Mutating a nanobody against a DUF3574 protein

The target is the DUF3574 domain-containing protein from Fictibacillus macauensis ZFHKF-1.

Target sequence, possibly one domain of the protein: MGQFKTGVTQGFNFTTGTNYRITVGINDGDTNCQPIPTAQALAYIERVCSVTFPNGYTVLESVTGYTDRRTGRPYVQTSFVIIVLNTTEAEVLECVSLYSQRFNQRILVERTRVDYTYYK

Starting nanobody, numbered sequentially rather than by an antibody scheme: EVQLVESGGGVVQPGGSLRLSCAASGSISKNRTAAWYRQAPGKQRELVALIFSNGRIDSADSVKGRFTISRVNAKDTVYLQMNSLRPEDTALYYCYMLFIEGNYADKYWGQGTLVTVSS

Modelled complex:
């Protein structure tokens, strides 16, 4: 013992966790029109996320296409994809319940098992 | 079954104060989120103040610094302290509560309590 090591050995040390992906469209679910300006909708989404997910979250602005099954008519809406790692199902349920109420919309929630790590 | 009962509404002069309360009966799970909404005649219902499960709050810009939401979890009771009331605060005020049990969310609305601000 007594030798300097001049290199840095780095690799990944993965942890298994649960990832949630939440997609929130901002068209009204009954009219298929957007009643809330995009900036206002995003501000609300970020406010709820910042309170509900203190360990971090990511929000992406996106476009969601869909067809109204009653009329066969296609629609396109602005939507937001929220990615949250290492949270609880109860916190996700609180979050999406608020979004469902605010936007009068069905909220898509996906849950996946992931291996993740933070690399410095 | 949970029922929400609002109270504390009434007629008050501009600059006055009121405290609304909302009590939940028959709850079998902890209240996760509570809120106060209001609706003036001919207008859409709007969010006034919100308290999250972790106790953090958010308020509409129009009432910040004047209205404070609070909660007593042991009694499933939510309050709205309204100070410096203005005529534009006149509305029917609704309590909203979100309860979570297992994998399900139950949403409840009160029937409303009227607040009138006039001289």

Every structure and outcome here came from computation, and none was measured in an experiment.

Round 1 paired Phe52Tyr with Asp58Pro in the binder's CDR2, and predicted affinity was lower than for the starting design, the first incumbent. Phe52 had packed against the target's Val48, Val51 and Leu98, while Asp58 formed a salt bridge with target Arg47. The variant had no reliable pose. A hydroxyl in a greasy patch, the lost charge or proline's constraint on the backbone could each have been responsible.

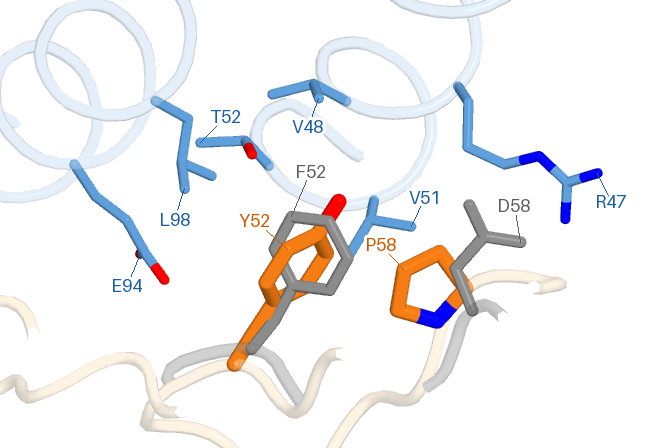
Phe52Tyr and Asp58Pro laid onto the earlier pose near target Arg47, Val48, Val51 and Leu98, with old side chains gray, new ones orange and target residues blue. Throughout, dashed lines are the polar contacts of just the one model drawn; the text goes by what most predictions agree on, which may be fewer bonds.

Round 2 made Asp58Ala alone, and computed binding went down. The model could not place this variant with confidence. Alanine offers neither a charge nor much surface to target Arg47, so it probably gave up aspartate's interaction without replacing it.

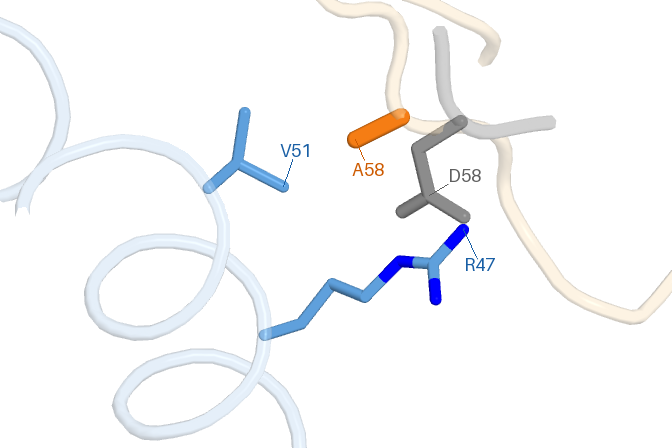
Asp58Ala beside target Arg47 and Val51.

In round 3, Ser53His in CDR2 and Ile100Asn in CDR3 together lowered predicted affinity. Ser53 had hydrogen-bonded to target Glu94, and Ile100 had rested on target Leu93 and Glu94. No dependable pose emerged. Histidine may have crowded the site, or polar asparagine may have been a poor cover for the leucine.

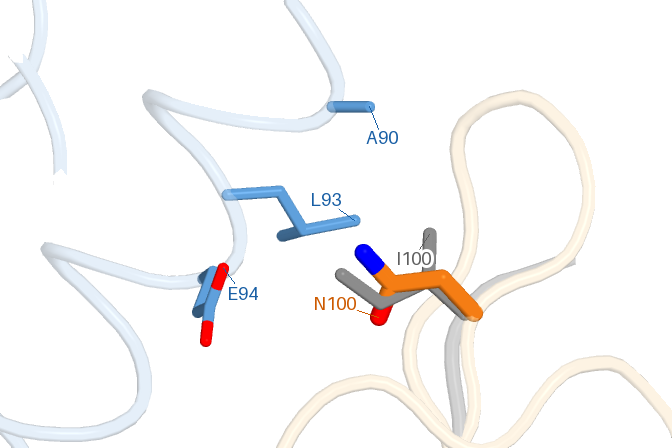
Ile100Asn with target Ala90, Leu93 and Glu94.

Round 4 combined Phe52Val and Asn54Met, and computed binding fell. Valine is much smaller than the ring it replaced, and methionine's side chain cannot reproduce Asn54's hydrogen bond to the backbone of target Val51. With the pose uncertain, neither loss could be singled out.

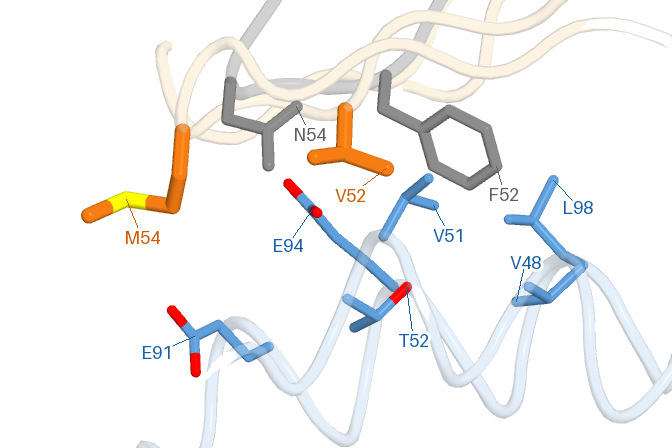
Phe52Val and Asn54Met near target Val48, Val51, Glu94 and Leu98.

Round 5 brought Tyr104Thr and Ala105Pro into CDR3, with lower predicted affinity. Both original residues had only grazed target Leu93, with Ala105 also brushing Ser97. Such light contacts hardly explain why the pose became unreliable, though proline may have reshaped the loop.

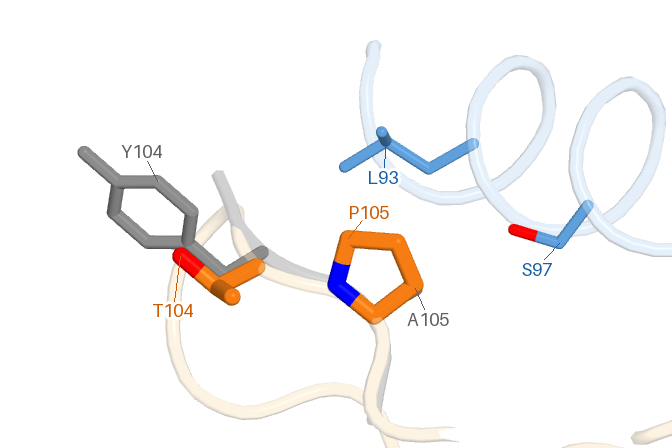
Tyr104Thr and Ala105Pro next to target Leu93 and Ser97.

Computed binding went down with Leu98Phe in round 6. The binder's Leu98, in CDR3, had lain against Glu94 and Ser97 on a target helix. The variant could not be placed confidently, perhaps because a broad, rigid ring did not fit the space that leucine filled.

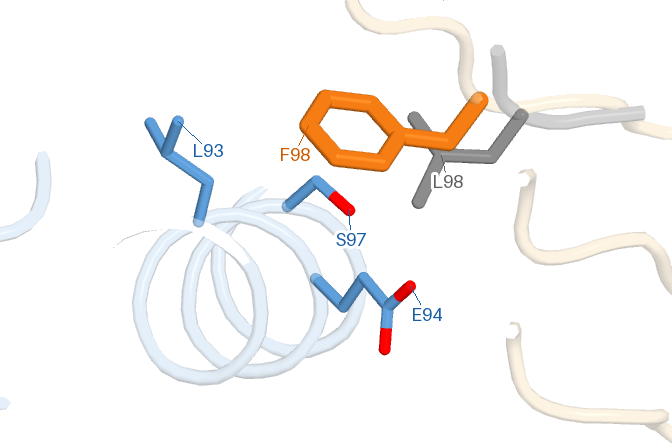
Binder Leu98Phe facing target Leu93, Glu94 and Ser97.

Round 7 tested Tyr104Phe, and predicted affinity was essentially unchanged. Like tyrosine, phenylalanine made only glancing contact with target Leu93, so the hydroxyl appeared dispensable. The incumbent stayed.

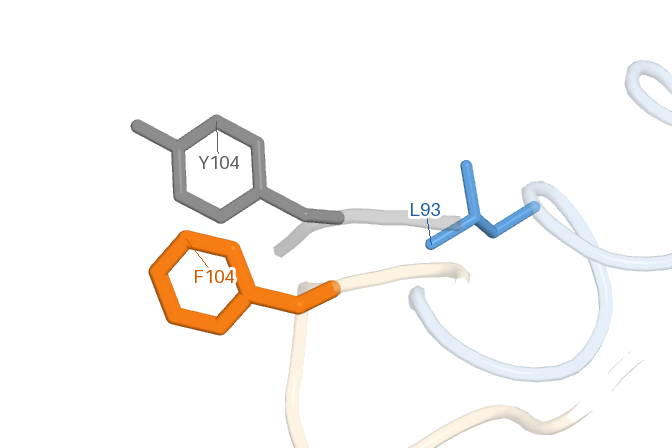
Tyr104Phe near target Leu93.

For Ala105Leu in round 8, predicted affinity was lower. Alanine had lightly touched target Leu93 and Ser97, and the leucine variant had no trustworthy pose. Branched bulk may have been awkward in this loop, but the contacts did not establish a cause.

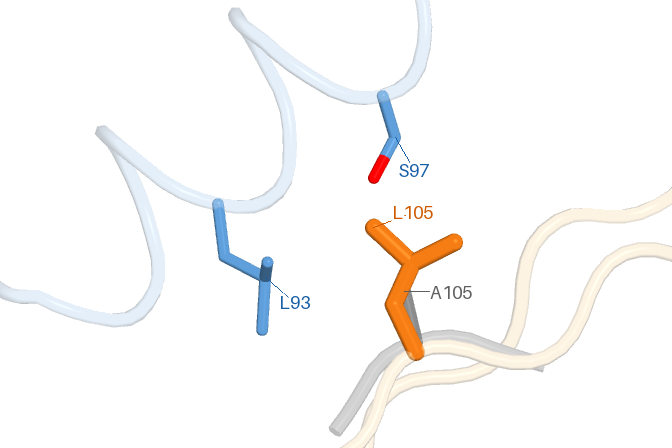
Ala105Leu laid onto the earlier pose beside target Leu93 and Ser97.

Round 9 introduced Arg56Val in CDR2, and computed binding rose sharply. Both residues packed on target Val51, but valine offered that nonpolar neighbor a compact surface without a long, charged chain. Elsewhere, the binder's Leu47, Tyr96 and Leu98 gained packing on the target's Arg102, Gln101 and Leu98, respectively, while the hydrogen bonds from binder Ser53 and Asn54 disappeared. Removing arginine seems to have let the nanobody settle differently, trading polar contacts for packing. This variant became the incumbent.

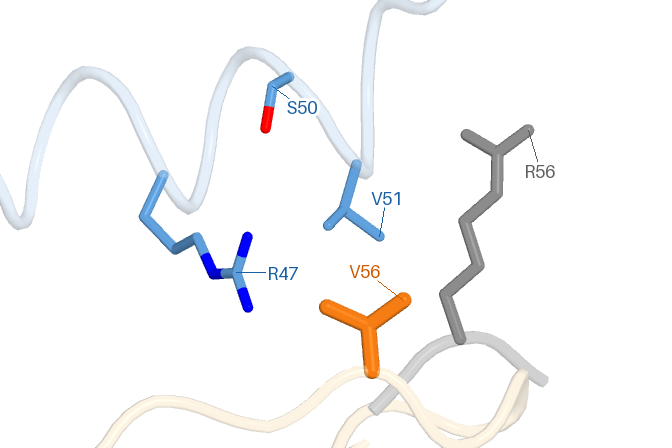
Arg56Val with target Arg47, Ser50 and Val51.

Round 10 added Asp58Val to that design, and predicted affinity was far lower. Asp58 had still packed on target Arg47, though without the earlier salt bridge. The variant lacked a credible pose, suggesting that a short hydrophobic side chain, like alanine before it, was a poor partner for the arginine.

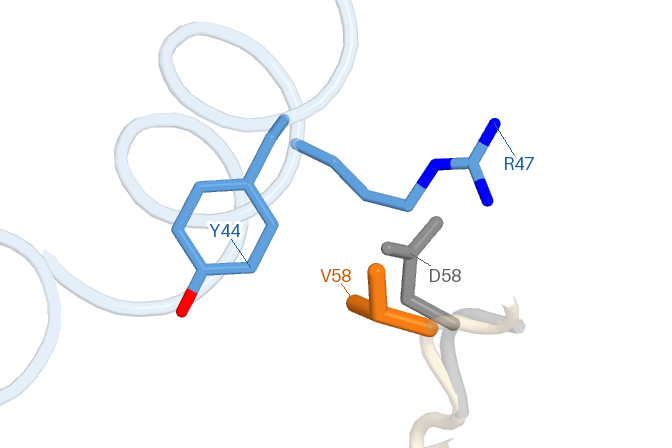
Asp58Val near target Tyr44 and Arg47.

With Asn103Thr in round 11, computed binding held about level. Threonine packed on target Glu89 as asparagine had, so either small polar residue seemed adequate at this CDR3 position. The mutation was not kept.

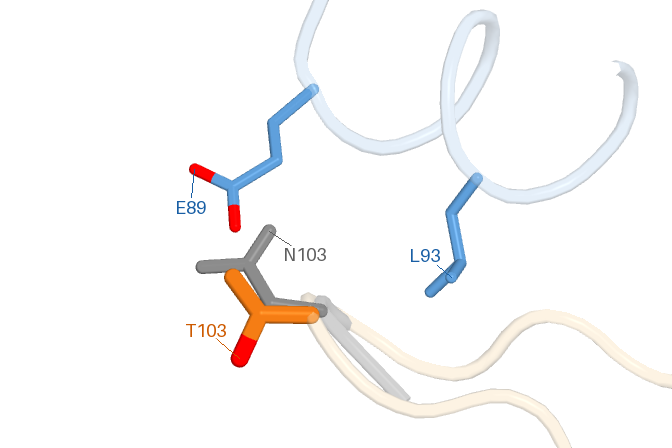
Asn103Thr beside target Glu89 and Leu93.

Round 12 joined Asp58Tyr with Tyr104Val, and predicted affinity was higher. Tyr58 kept the packing on target Arg47 and extended it to target Tyr44. An aromatic ring can lie against both an arginine and another ring, which alanine and valine do less well. Val104 still only skimmed target Leu93. The contacts made Tyr58 the likelier contributor, although it was not tested alone. Both mutations entered the incumbent.

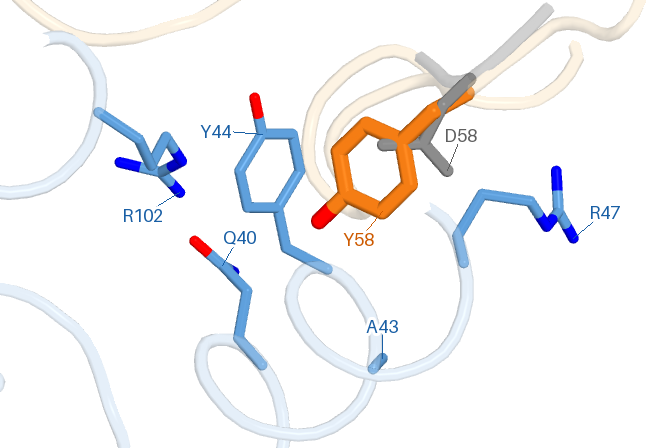
Asp58Tyr among target Gln40, Ala43, Tyr44, Arg47 and Arg102.

Leu98Ile, in round 13, sent computed binding down. The binder's leucine had packed on target Glu94, Ser97 and Leu98, and isoleucine kept the latter two but lost Glu94. These side chains are isomers that branch at different points, so the site apparently read shape as well as hydrophobicity.

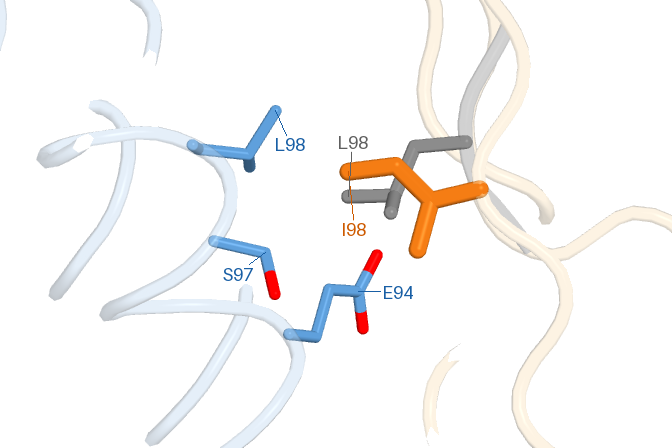
Binder Leu98Ile against target Glu94, Ser97 and Leu98.

Round 14 made Lys107His in CDR3, and computed binding went up. Lysine had hardly reached target Ser97, whereas histidine packed on both Ser97 and Gln101. A compact, polar ring plausibly suited these uncharged polar residues better than a flexible, charged chain. Binder Trp109 also gained a hydrogen bond to target Gln101, and binder Leu50 gained packing on target Leu98, while binder Tyr37 lost its packing on Gln101. His107 was carried forward in the new incumbent.

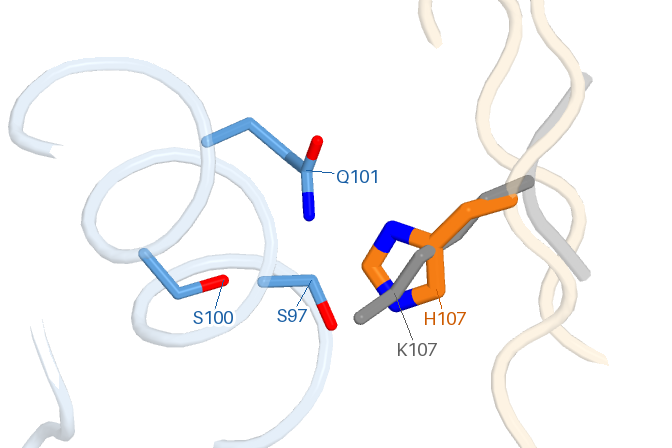
Lys107His with target Ser97, Ser100 and Gln101.

In round 15, Asn103Ser and Val104Thr left predicted affinity about where it was. Serine made only faint contact with target Glu89 and Leu93, where asparagine had packed on Glu89. Threonine grazed Leu93 just as valine had. This edge of the interface seemed tolerant, and the incumbent was retained.

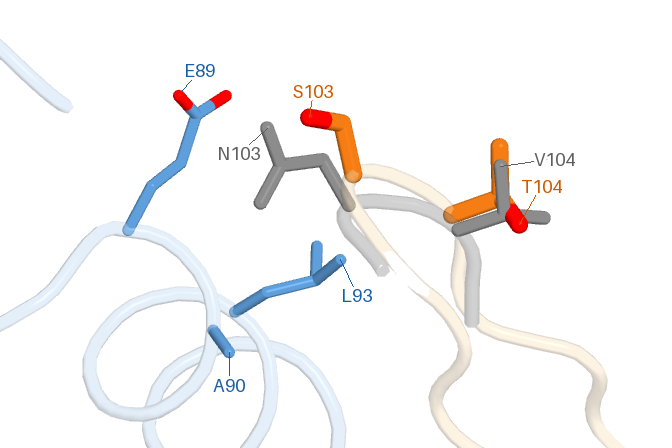
Asn103Ser and Val104Thr near target Glu89, Ala90 and Leu93.

Round 16 coupled Phe52Lys with Ile57Leu in CDR2, and computed binding dropped steeply. No convincing pose remained. Ile57 had hydrogen-bonded to target Arg47 through its backbone, which leucine could also do in principle. Lysine, however, replaced the ring covering target Val48, Val51 and Leu98 with a charged chain. That made it the stronger suspect, though the pairing prevented a firm assignment.

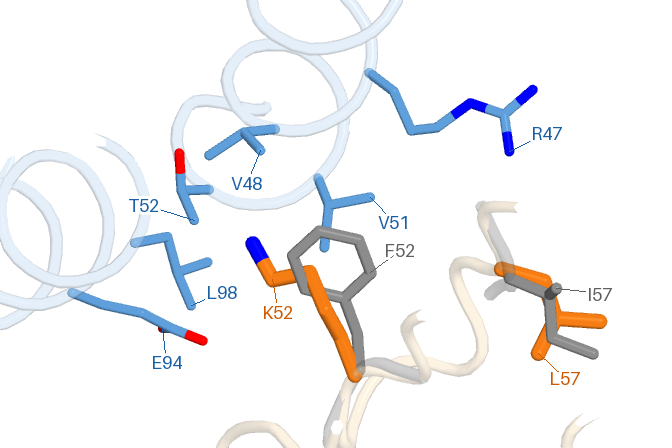
Phe52Lys and Ile57Leu laid onto the earlier pose near target Arg47, Val48, Val51 and Leu98.

Round 17 tried Val56Ala with Gly102Ile, and predicted affinity showed no clear change. Alanine still packed on target Val51, which fits the idea that shedding arginine had mattered more than acquiring valine in particular. In CDR3, Gly102 had brushed target Ala90, while isoleucine found no consistent contact. Neither mutation was adopted.

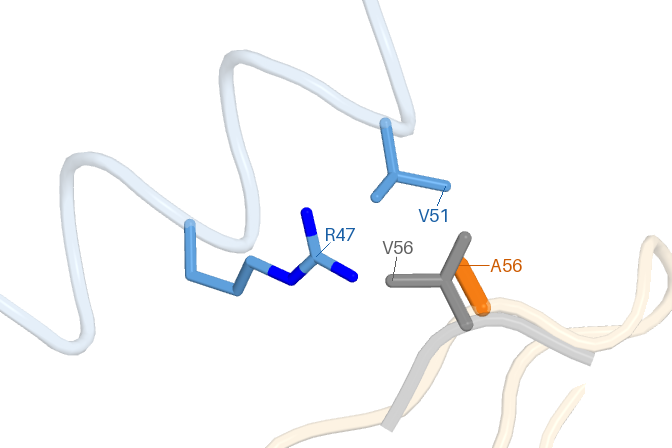
Val56Ala beside target Arg47 and Val51.

Round 18 combined Leu98Asn and Ala105Met, and predicted affinity was much lower. Asparagine kept only faint contact with target Glu94 and Leu98 and lost Ser97. Binder Leu50 and Phe52 also came off target Leu98, and binder Tyr37 came off target Arg102. Methionine kept alanine's packing on target Leu93 and added Glu94, so a larger residue could fit there. The likelier explanation was that polar asparagine loosened the hydrophobic center, although the two mutations were not separated.

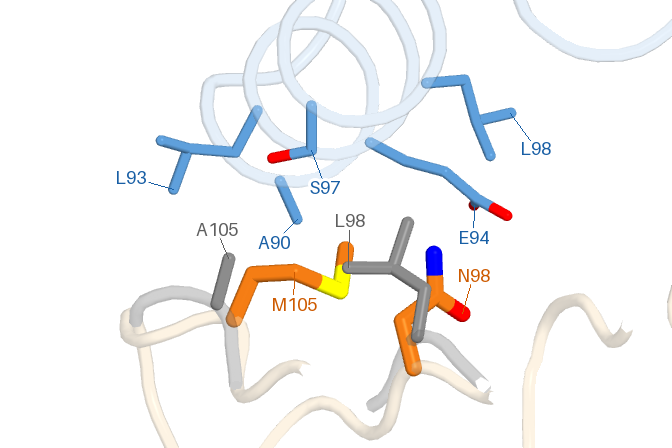
Binder Leu98Asn and Ala105Met with target Ala90, Leu93, Glu94, Ser97 and Leu98.

The best design overall was the incumbent from round 14, carrying Arg56Val, Asp58Tyr, Tyr104Val and Lys107His. Its interface was modelled with confidence, and its predicted affinity was far higher than the starting nanobody's.

Final sequence: EVQLVESGGGVVQPGGSLRLSCAASGSISKNRTAAWYRQAPGKQRELVALIFSNGVIYSADSVKGRFTISRVNAKDTVYLQMNSLRPEDTALYYCYMLFIEGNVADHYWGQGTLVTVSS

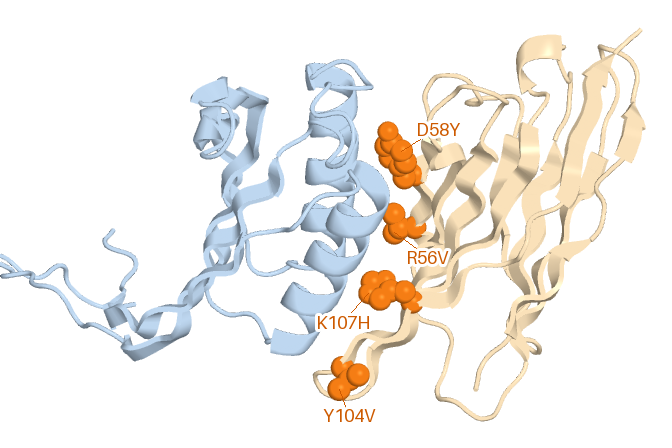
The whole final complex, with the target pale blue, the binder pale orange and side chains that differ from the start shown as orange spheres.

For this target, the predictions favor a binder that packs closely across the helical surface running from Tyr44 to Val51 and from Leu93 to Arg102. At the center, they favor leucine at binder position 98 and phenylalanine at 52, which joined binder Leu50 and Thr33 around target Leu98. Binder Ile100 covered target Leu93 and Glu94. Positions 52 and 100 were only changed in paired mutations, so the case for keeping them is less direct.

Around that center, the predictions favor a small nonpolar residue at binder position 56 against target Val51, probably tyrosine at 58 against target Tyr44 and Arg47, and histidine at 107 against target Ser97 and Gln101. The framework took part too, with binder Trp109 on target Gln101 and binder Tyr37 and Leu47 on target Arg102. Binder positions 103 and 104 tolerated several side chains, while alanine remained the safest choice at 105. The predictions argue against arginine at 56, against alanine or valine at 58, against reshaping the leucine at 98, and probably against putting polar or charged groups into the hydrophobic center.